The target is a GIY-YIG domain-containing protein from Bacillaceae.

Target sequence: MIQEFQTPPAHHLYYAIFLLIEKECEVEIGKLGTYSFQRGVYVYVGSAKRNLKKRIERHICIEKKKRWHMDYIRPYGTILKIITYDDSLSECELAGKFIAKGKILVPRMGSSDCKCPSHFIYLGTPALPLTDEYIKSFNYK

Starting minibinder sequence: GEKEYVDINIYAYAPAIRKAKTEEELREVLREIAEEFKRLRKAGARVFLYFPGYRSDYSKGKFSKEEIEKVFEELEKE

Predicted starting complex, target first:
């Protein structure tokens, strides 16, 4: 079955998109400059007050007019999974959990509207596509 | 309401699925995903398997997309 991204719960506002970069690359990230990206798993943290599904579907799409920092790196990776969250944590609190377990390669990527050092976090080379260590960090109970 | 909504891209397993020569080998690959589903659901997440339309080559092995889906559904019920 070929299927679109399913409709997340109506009260969800935040998302984490896990992107695998299989081959190191150099990418110009809008006005932030050009950065080298190691092979491995990255997570992009964001939010949408309206039309969360449409926002995520846009992130899934590769061919588009670039608007967000994520758009510049999207063609270089494969989306492994997408998680959406209720409002128990803010966008910045969610990003902070990934920052605590990962590494920032591009300061301020995806975080122009907040004080977070970045919303695009390198999580390391996966042992398997579904490494639980990085996923469990978003479990807030 | 569910705390997390998780959509897992089967493409992460595409090389292993294509290499499977027997139904038993296919079940071994898909069991990892099914066990992850069970674990996530026990933790309160709503979990789905995402089949990206732009990545049709994952079904070019011995098994059709429909056969893969059927085996996965059986494993989910175990």
């Amino acid at each position: 079955m070929i299927q679109e991204f399913q409709t997340p719960p109506a009260h969800h506002l935040y998302y984490a998109i896990f992107l695998l970069i299989e081959k190191e690359c150099e990418v110009e990230i809008g006005k932030l400059g050009t950065y080298s990206f190691q092979r491995g798993v990255y997570v992009y943290v964001g939010s949408a007050k309206r039309n969360l599904k449409k926002r995520i579907e846009r992130h899934i799409c590769i061919e588009k007019k670039k608007r967000w920092h994520m758009d510049y790196i999207r063609p270089y990776g494969t989306i492994l999974k997408i998680i959406t969250y209720d409002d128990s944590l803010s966008e910045c609190e969610l990003a902070g959990k990934f920052i605590a377990k990962g590494k920032i390669l591009v300061p301020r990527m995806g975080s122009s509207d907040c004080k977070c050092p970045s919303h695009f976090i390198y999580l390391g080379t996966p042992a398997l596509p579904l490494t639980d260590e990085y996923i469990k960090s978003f479990n807030y109970k | 309401g569910e705390k997390e909504y998780v959509d897992i891209n089967i493409y992460a397993y595409a090389p292993a699925i294509r290499k499977a020569k027997t139904e038993e080998e296919l079940r071994e690959v898909l069991r990892e995903i099914a066990e992850e589903f069970k674990r996530l659901r026990k933790a309160g997440a709503r979990v789905f398997l995402y089949f990206p339309g732009y990545r049709s080559d994952y079904s070019k092995g011995k098994f059709s997309k429909e056969e893969i889906e059927k085996v996965f559904e059986e494993l989910e019920k175990e």

Every structure and every change in binding described here is a computed prediction, not a measurement.

What happens when the binder takes K to A at position 3, A to F at 12, E to D at 36 and L to E at 49? K3 pairs its backbone with target D86, A12 and L49 graze the target, and E36 has no steady contact.

The mutant scores far below the baseline, here the starting design. It cannot be placed reliably on the target, so no contacts explain the drop.

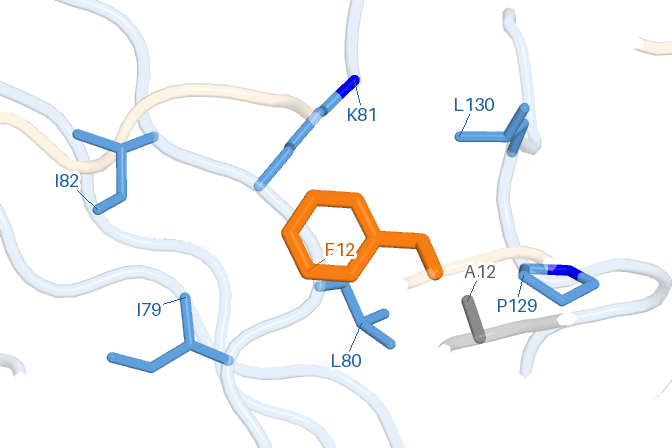
A to F at position 12, overlaid on the baseline pose near target L80 and P129, with the old side chain gray, the new one orange and target residues blue. Each close-up shows one of several predicted models, with close polar atoms joined by dashes; only those that persist from model to model count as bonds in the text.

How about G to R at position 1, E to F at 4 and N to F at 9? Binder G1 is free of the target, E4 rests on target I83 and Y85, and N9 hydrogen-bonds to the target backbone at I79 and L80.

This scores below the baseline, with an uncertain pose. Phenylalanine cannot make asparagine's side-chain hydrogen bond, which may contribute.

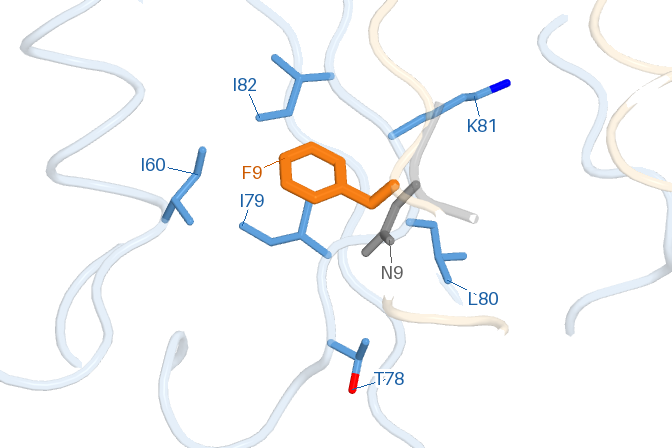
N to F at position 9, beside target I79 and L80.

What comes of Y to K at position 5, D to Q at 7, F to N at 51 and K to E at 65? Binder Y5 lies against target F5, Q6, P8, P9 and T84. The other three meet target F5 and I82, Q3, and M1, respectively.

The mutant scores about level with the baseline and is not kept. In a shifted pose, positions 5, 7 and 51 retain their backbone pairing. Binder Q7 adds a hydrogen bond to target Q6, perhaps offsetting contacts lost at 5 and 65.

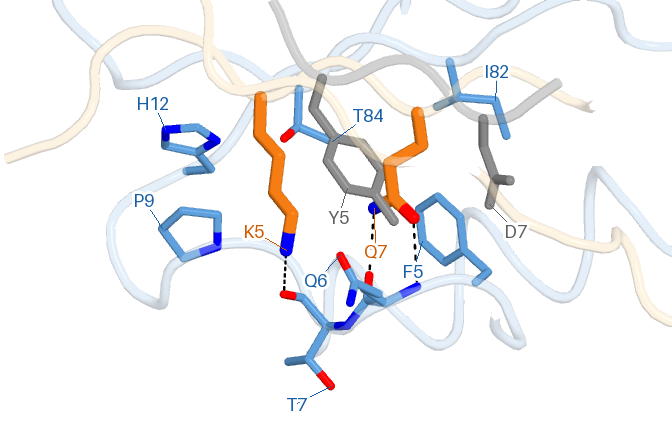
Y to K at position 5 and D to Q at 7, with target F5, Q6, I82 and T84.

What if the mutations are E to L at position 2, K to W at 3, I to F at 8 and E to A at 36? The backbones of E2 and K3 bond to target H12 and D86, while I8 brushes target L80 and K81.

They score far below the baseline. No dependable pose emerges, so crowding by the larger rings is only a guess.

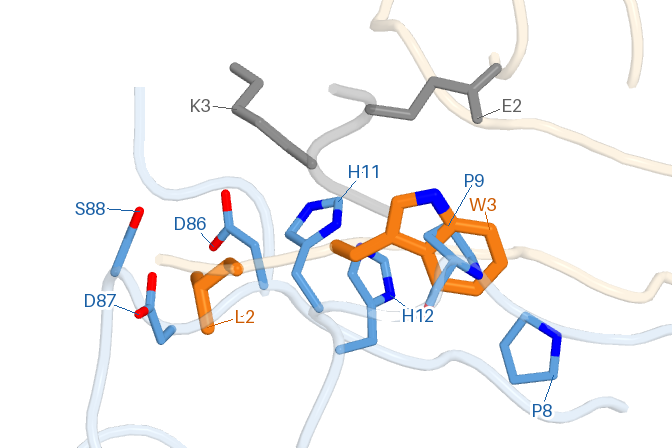
K to W at position 3 and E to L at 2, overlaid on the baseline pose near target H12 and D86.

How does the binder respond to Y to F at position 11, Y to T at 54 and K to I at 65? Y11 touches target T78, K65 touches target M1, and Y54 has no lasting partner.

It scores below the baseline, and an unresolved pose leaves the cause open.

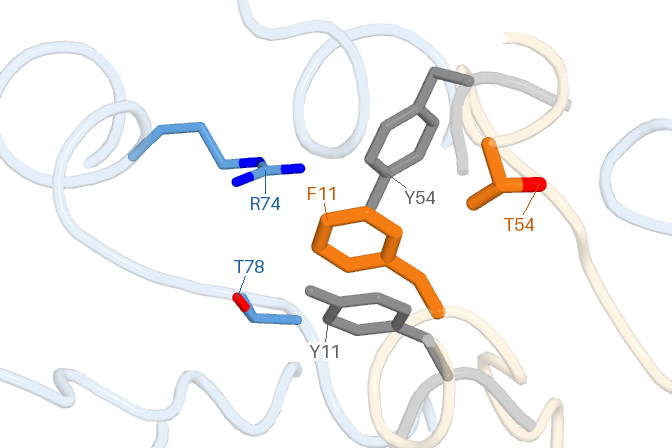
Y to F at position 11 and Y to T at 54, with target R74 and T78.

And E to K at position 28 with E to D at 69? Only E69 contacts the target, at M1.

The pair scores below the baseline. With no trustworthy placement, neither the charge reversal nor the shorter acid can be blamed.

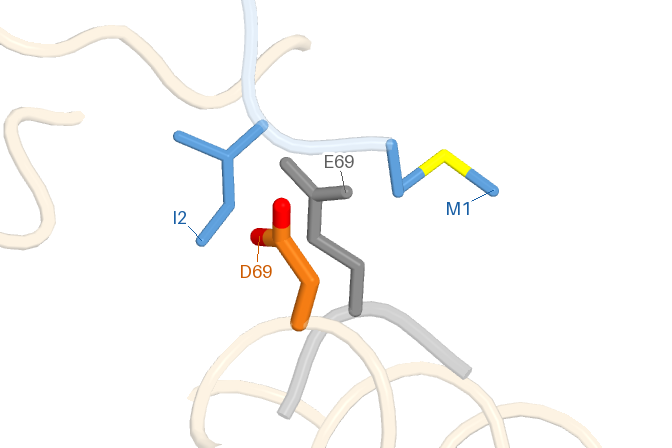
E to D at position 69, near target M1 and I2.

What do D to Y at position 7, E to K at 28 and I to V at 68 do? Only D7 meets the target, touching F5 and pairing with the I82 backbone.

This mutant scores above the baseline and replaces it. The pose shifts, and binder Y7 keeps the pairing, nestles against target F5, P8 and I82, and bonds to the target's Q6 backbone. A ring plausibly suits this nonpolar patch better than a charge, though the mutation is not tested alone.

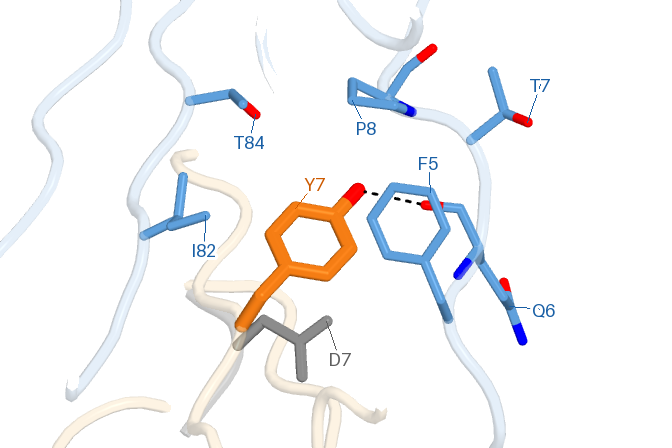
D to Y at position 7, among target F5, Q6, P8 and I82.

What follows from K to N at position 3 and N to L at 9? K3 now only skims the target, while N9 still bonds to target I79 and L80.

The result scores far below the baseline and lacks a reliable pose. Losing the polar amide at 9 is one possible cause.

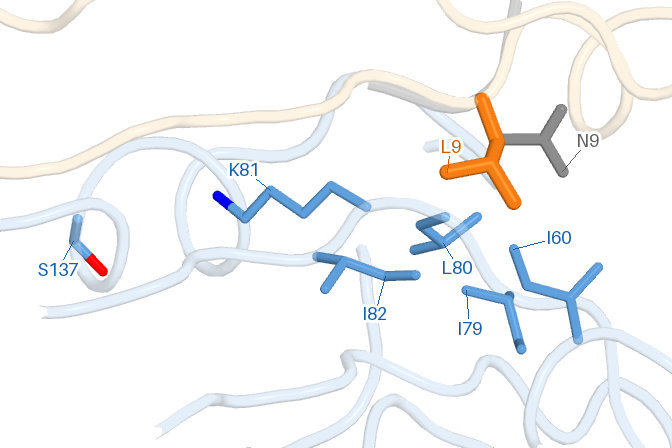
N to L at position 9, near target I79 and L80.

How do Y to G at position 7, N to I at 9, P to L at 15 and R to E at 18 fare? Y7 covers target F5, P8 and I82, N9 holds target I79 and L80, and the others make no steady contact.

Together they score far below the baseline. The pose is uncertain, but removing both ring and amide probably undermines the binder's first strand.

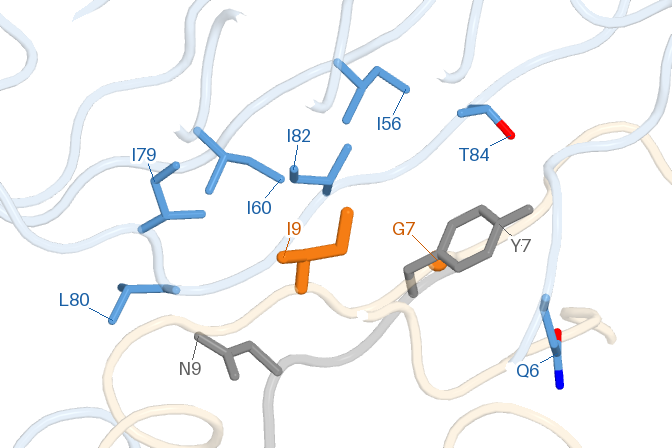
Y to G at position 7 and N to I at 9, with target Q6, I79, L80 and I82.

What about Y to R at position 7 and L to V at 49? Y7 occupies the patch around target F5, and L49 leans on target I2.

This mutant scores far below the baseline, with no clear placement. Arginine may suit the nonpolar patch poorly, and valine may lack reach.

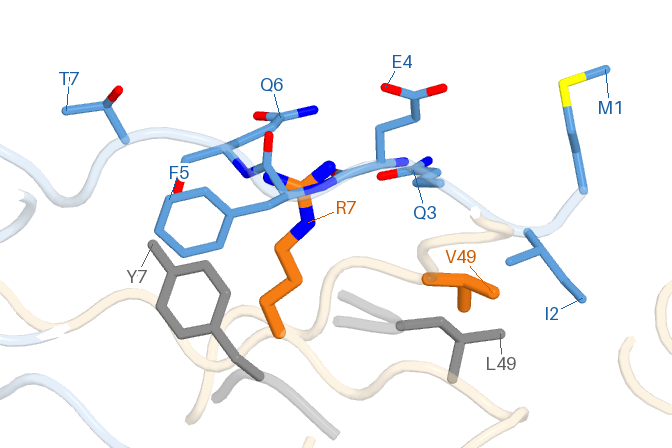
Y to R at position 7 and L to V at 49, overlaid on the baseline pose near target I2 and F5.

Where do E to L at position 2, Y to T at 7 and P to W at 52 lead? E2 grazes target D86, Y7 covers target F5, P8 and I82, and P52 grazes target I60.

The design scores below the baseline. In a shifted pose, L2 reaches target P9 and W52 presses on target I60, but binder T7 loses the packing against target P8 and I82. The gains may not repay the missing ring.

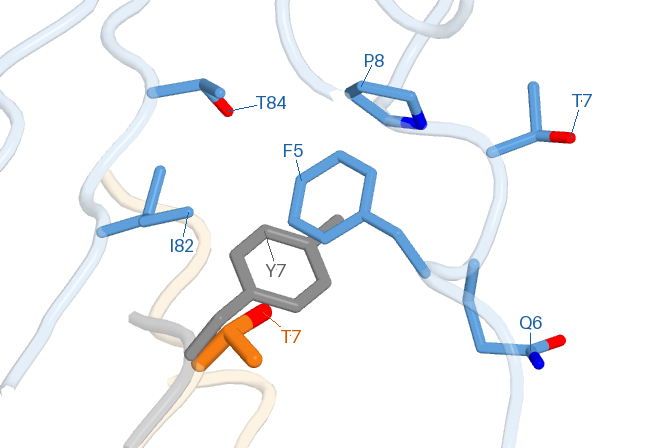
Y to T at position 7, with target F5, P8 and I82.

What is the effect of E to I at position 32 and Y to F at 50? E32 only just reaches target P129, and Y50 sits against target F5 and I60.

Scoring above the baseline, this pair is carried forward. The pose shifts, I32 settles on target P129, and F50 keeps both partners. Each mutation removes a polar group beside nonpolar target residues, so either could be helping.

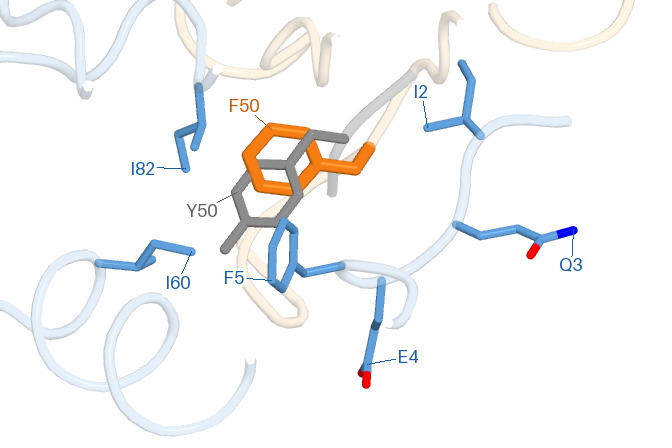
Y to F at position 50, beside target F5 and I60.

How does I to R at position 8 combine with Y to F at 13 and K to N at 19? I8 brushes target L80 and K81, Y13 touches target L130, and K19 has no steady partner.

The combination scores below the baseline. R8 bonds to the target's L80 backbone but lies against target K81, and F13 loses target L130. Neighboring positive charges or the lost contact could be responsible.

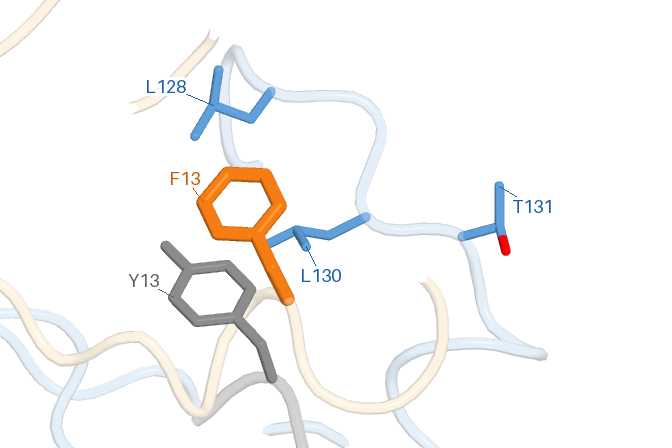
Y to F at position 13, near target L130.

What results from Y to N at position 5, F to A at 51 and E to D at 69? Y5 touches target P9 and H12, F51 spans target I2 to E4, and E69 meets target I2.

The mutant scores above the baseline and takes its place. N5 and A51 shed some packing but keep their backbone bonds to target T84 and Q3. Binder P15, Y54 and Y58 gain contacts, so smaller side chains may let other parts settle. D69, earlier part of a losing pair, is tolerated here.

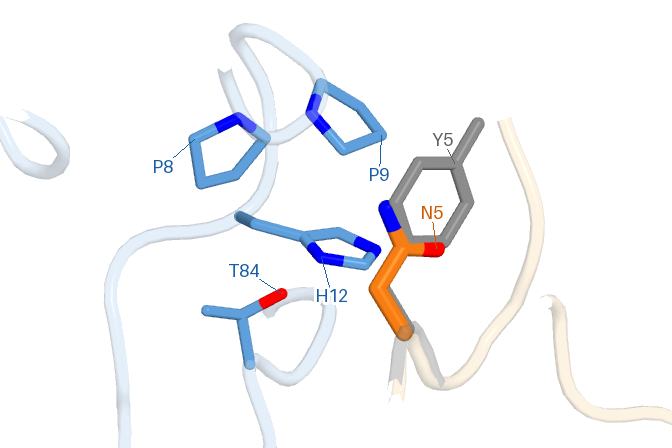
Y to N at position 5, with target P9, H12 and T84.

What happens with I to V at position 10, F to Y at 37, K to F at 65 and F to I at 72? I10 touches target I2, F72 grazes target M1, and the other two have no steady contact.

This scores above the baseline, and all four mutations are kept. V10 and F65 contact target I2, Y37 meets target M1, and binder E36 forms a salt bridge with target K81, although A51 loses its backbone bond. Better enclosure of the target's hydrophobic N-terminus is a likely reason.

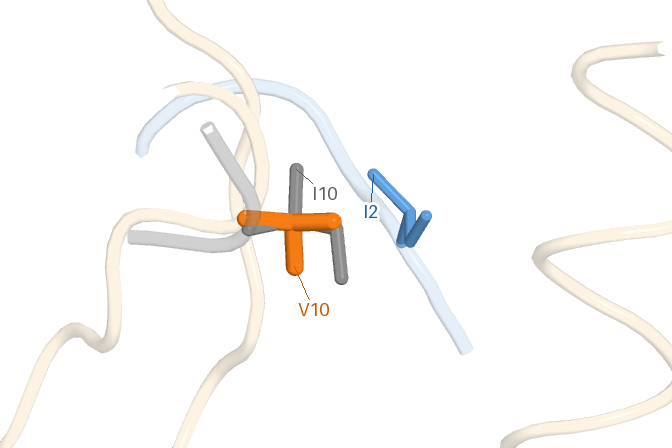
I to V at position 10, beside target I2.

And Y to R at position 7 with N to S at 9? Y7 lies against target F5, Q6 and I82, and N9 bonds to target I79 and L80.

The pair scores far below the baseline. Both positions keep their hydrogen bonds, but R7 loses packing on target Q6 and I82, and binder V10 and Y37 lose the target's N-terminus. Hydrogen bonds alone seem insufficient.

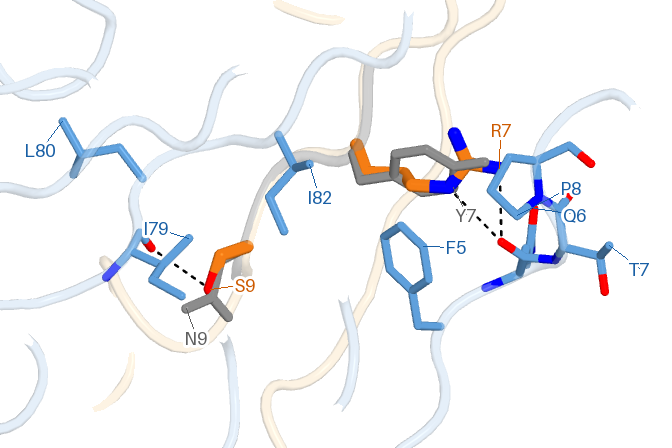
Y to R at position 7 and N to S at 9, with target F5, I79, L80 and I82.

The best design overall is the baseline that acquired V10, Y37, F65 and I72, and in predicted binding it scores far above the start.

Final sequence: GEKENVYINVYAYAPAIRKAKTEEELRKVLRIIAEEYKRLRKAGARVFLFAPGYRSDYSKGKFSFEEVDKVIEELEKE

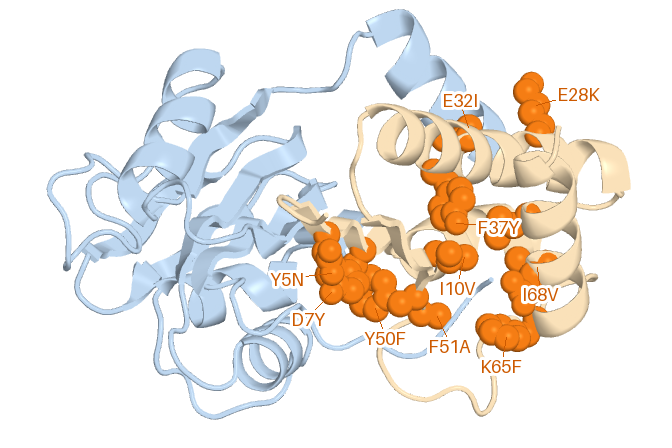
The final complex, with the target pale blue, the binder pale orange and side chains that differ from the start as orange spheres.

What does this target want from a binder?

The predictions favor a strand whose positions 3, 5, 7 and 9 pair with the target backbone at D86, T84, I82 and L80. They favor tyrosine at 7, against target F5 and I82, and asparagine at 9, while position 5 needs no ring. Binder V10, Y37, L49 and F65 give target M1 and I2 largely nonpolar surroundings, with D69 bonding to their backbone. F50 covers target F5 and I60, I32 ends up against target Y134, and acidic E36 complements target K81.

The predictions disfavor arginine, glycine or threonine at 7, any tested replacement at 3 or 9, and a positive charge at 8 beside target K81. Because every mutant combines mutations, these preferences for individual positions remain inferences.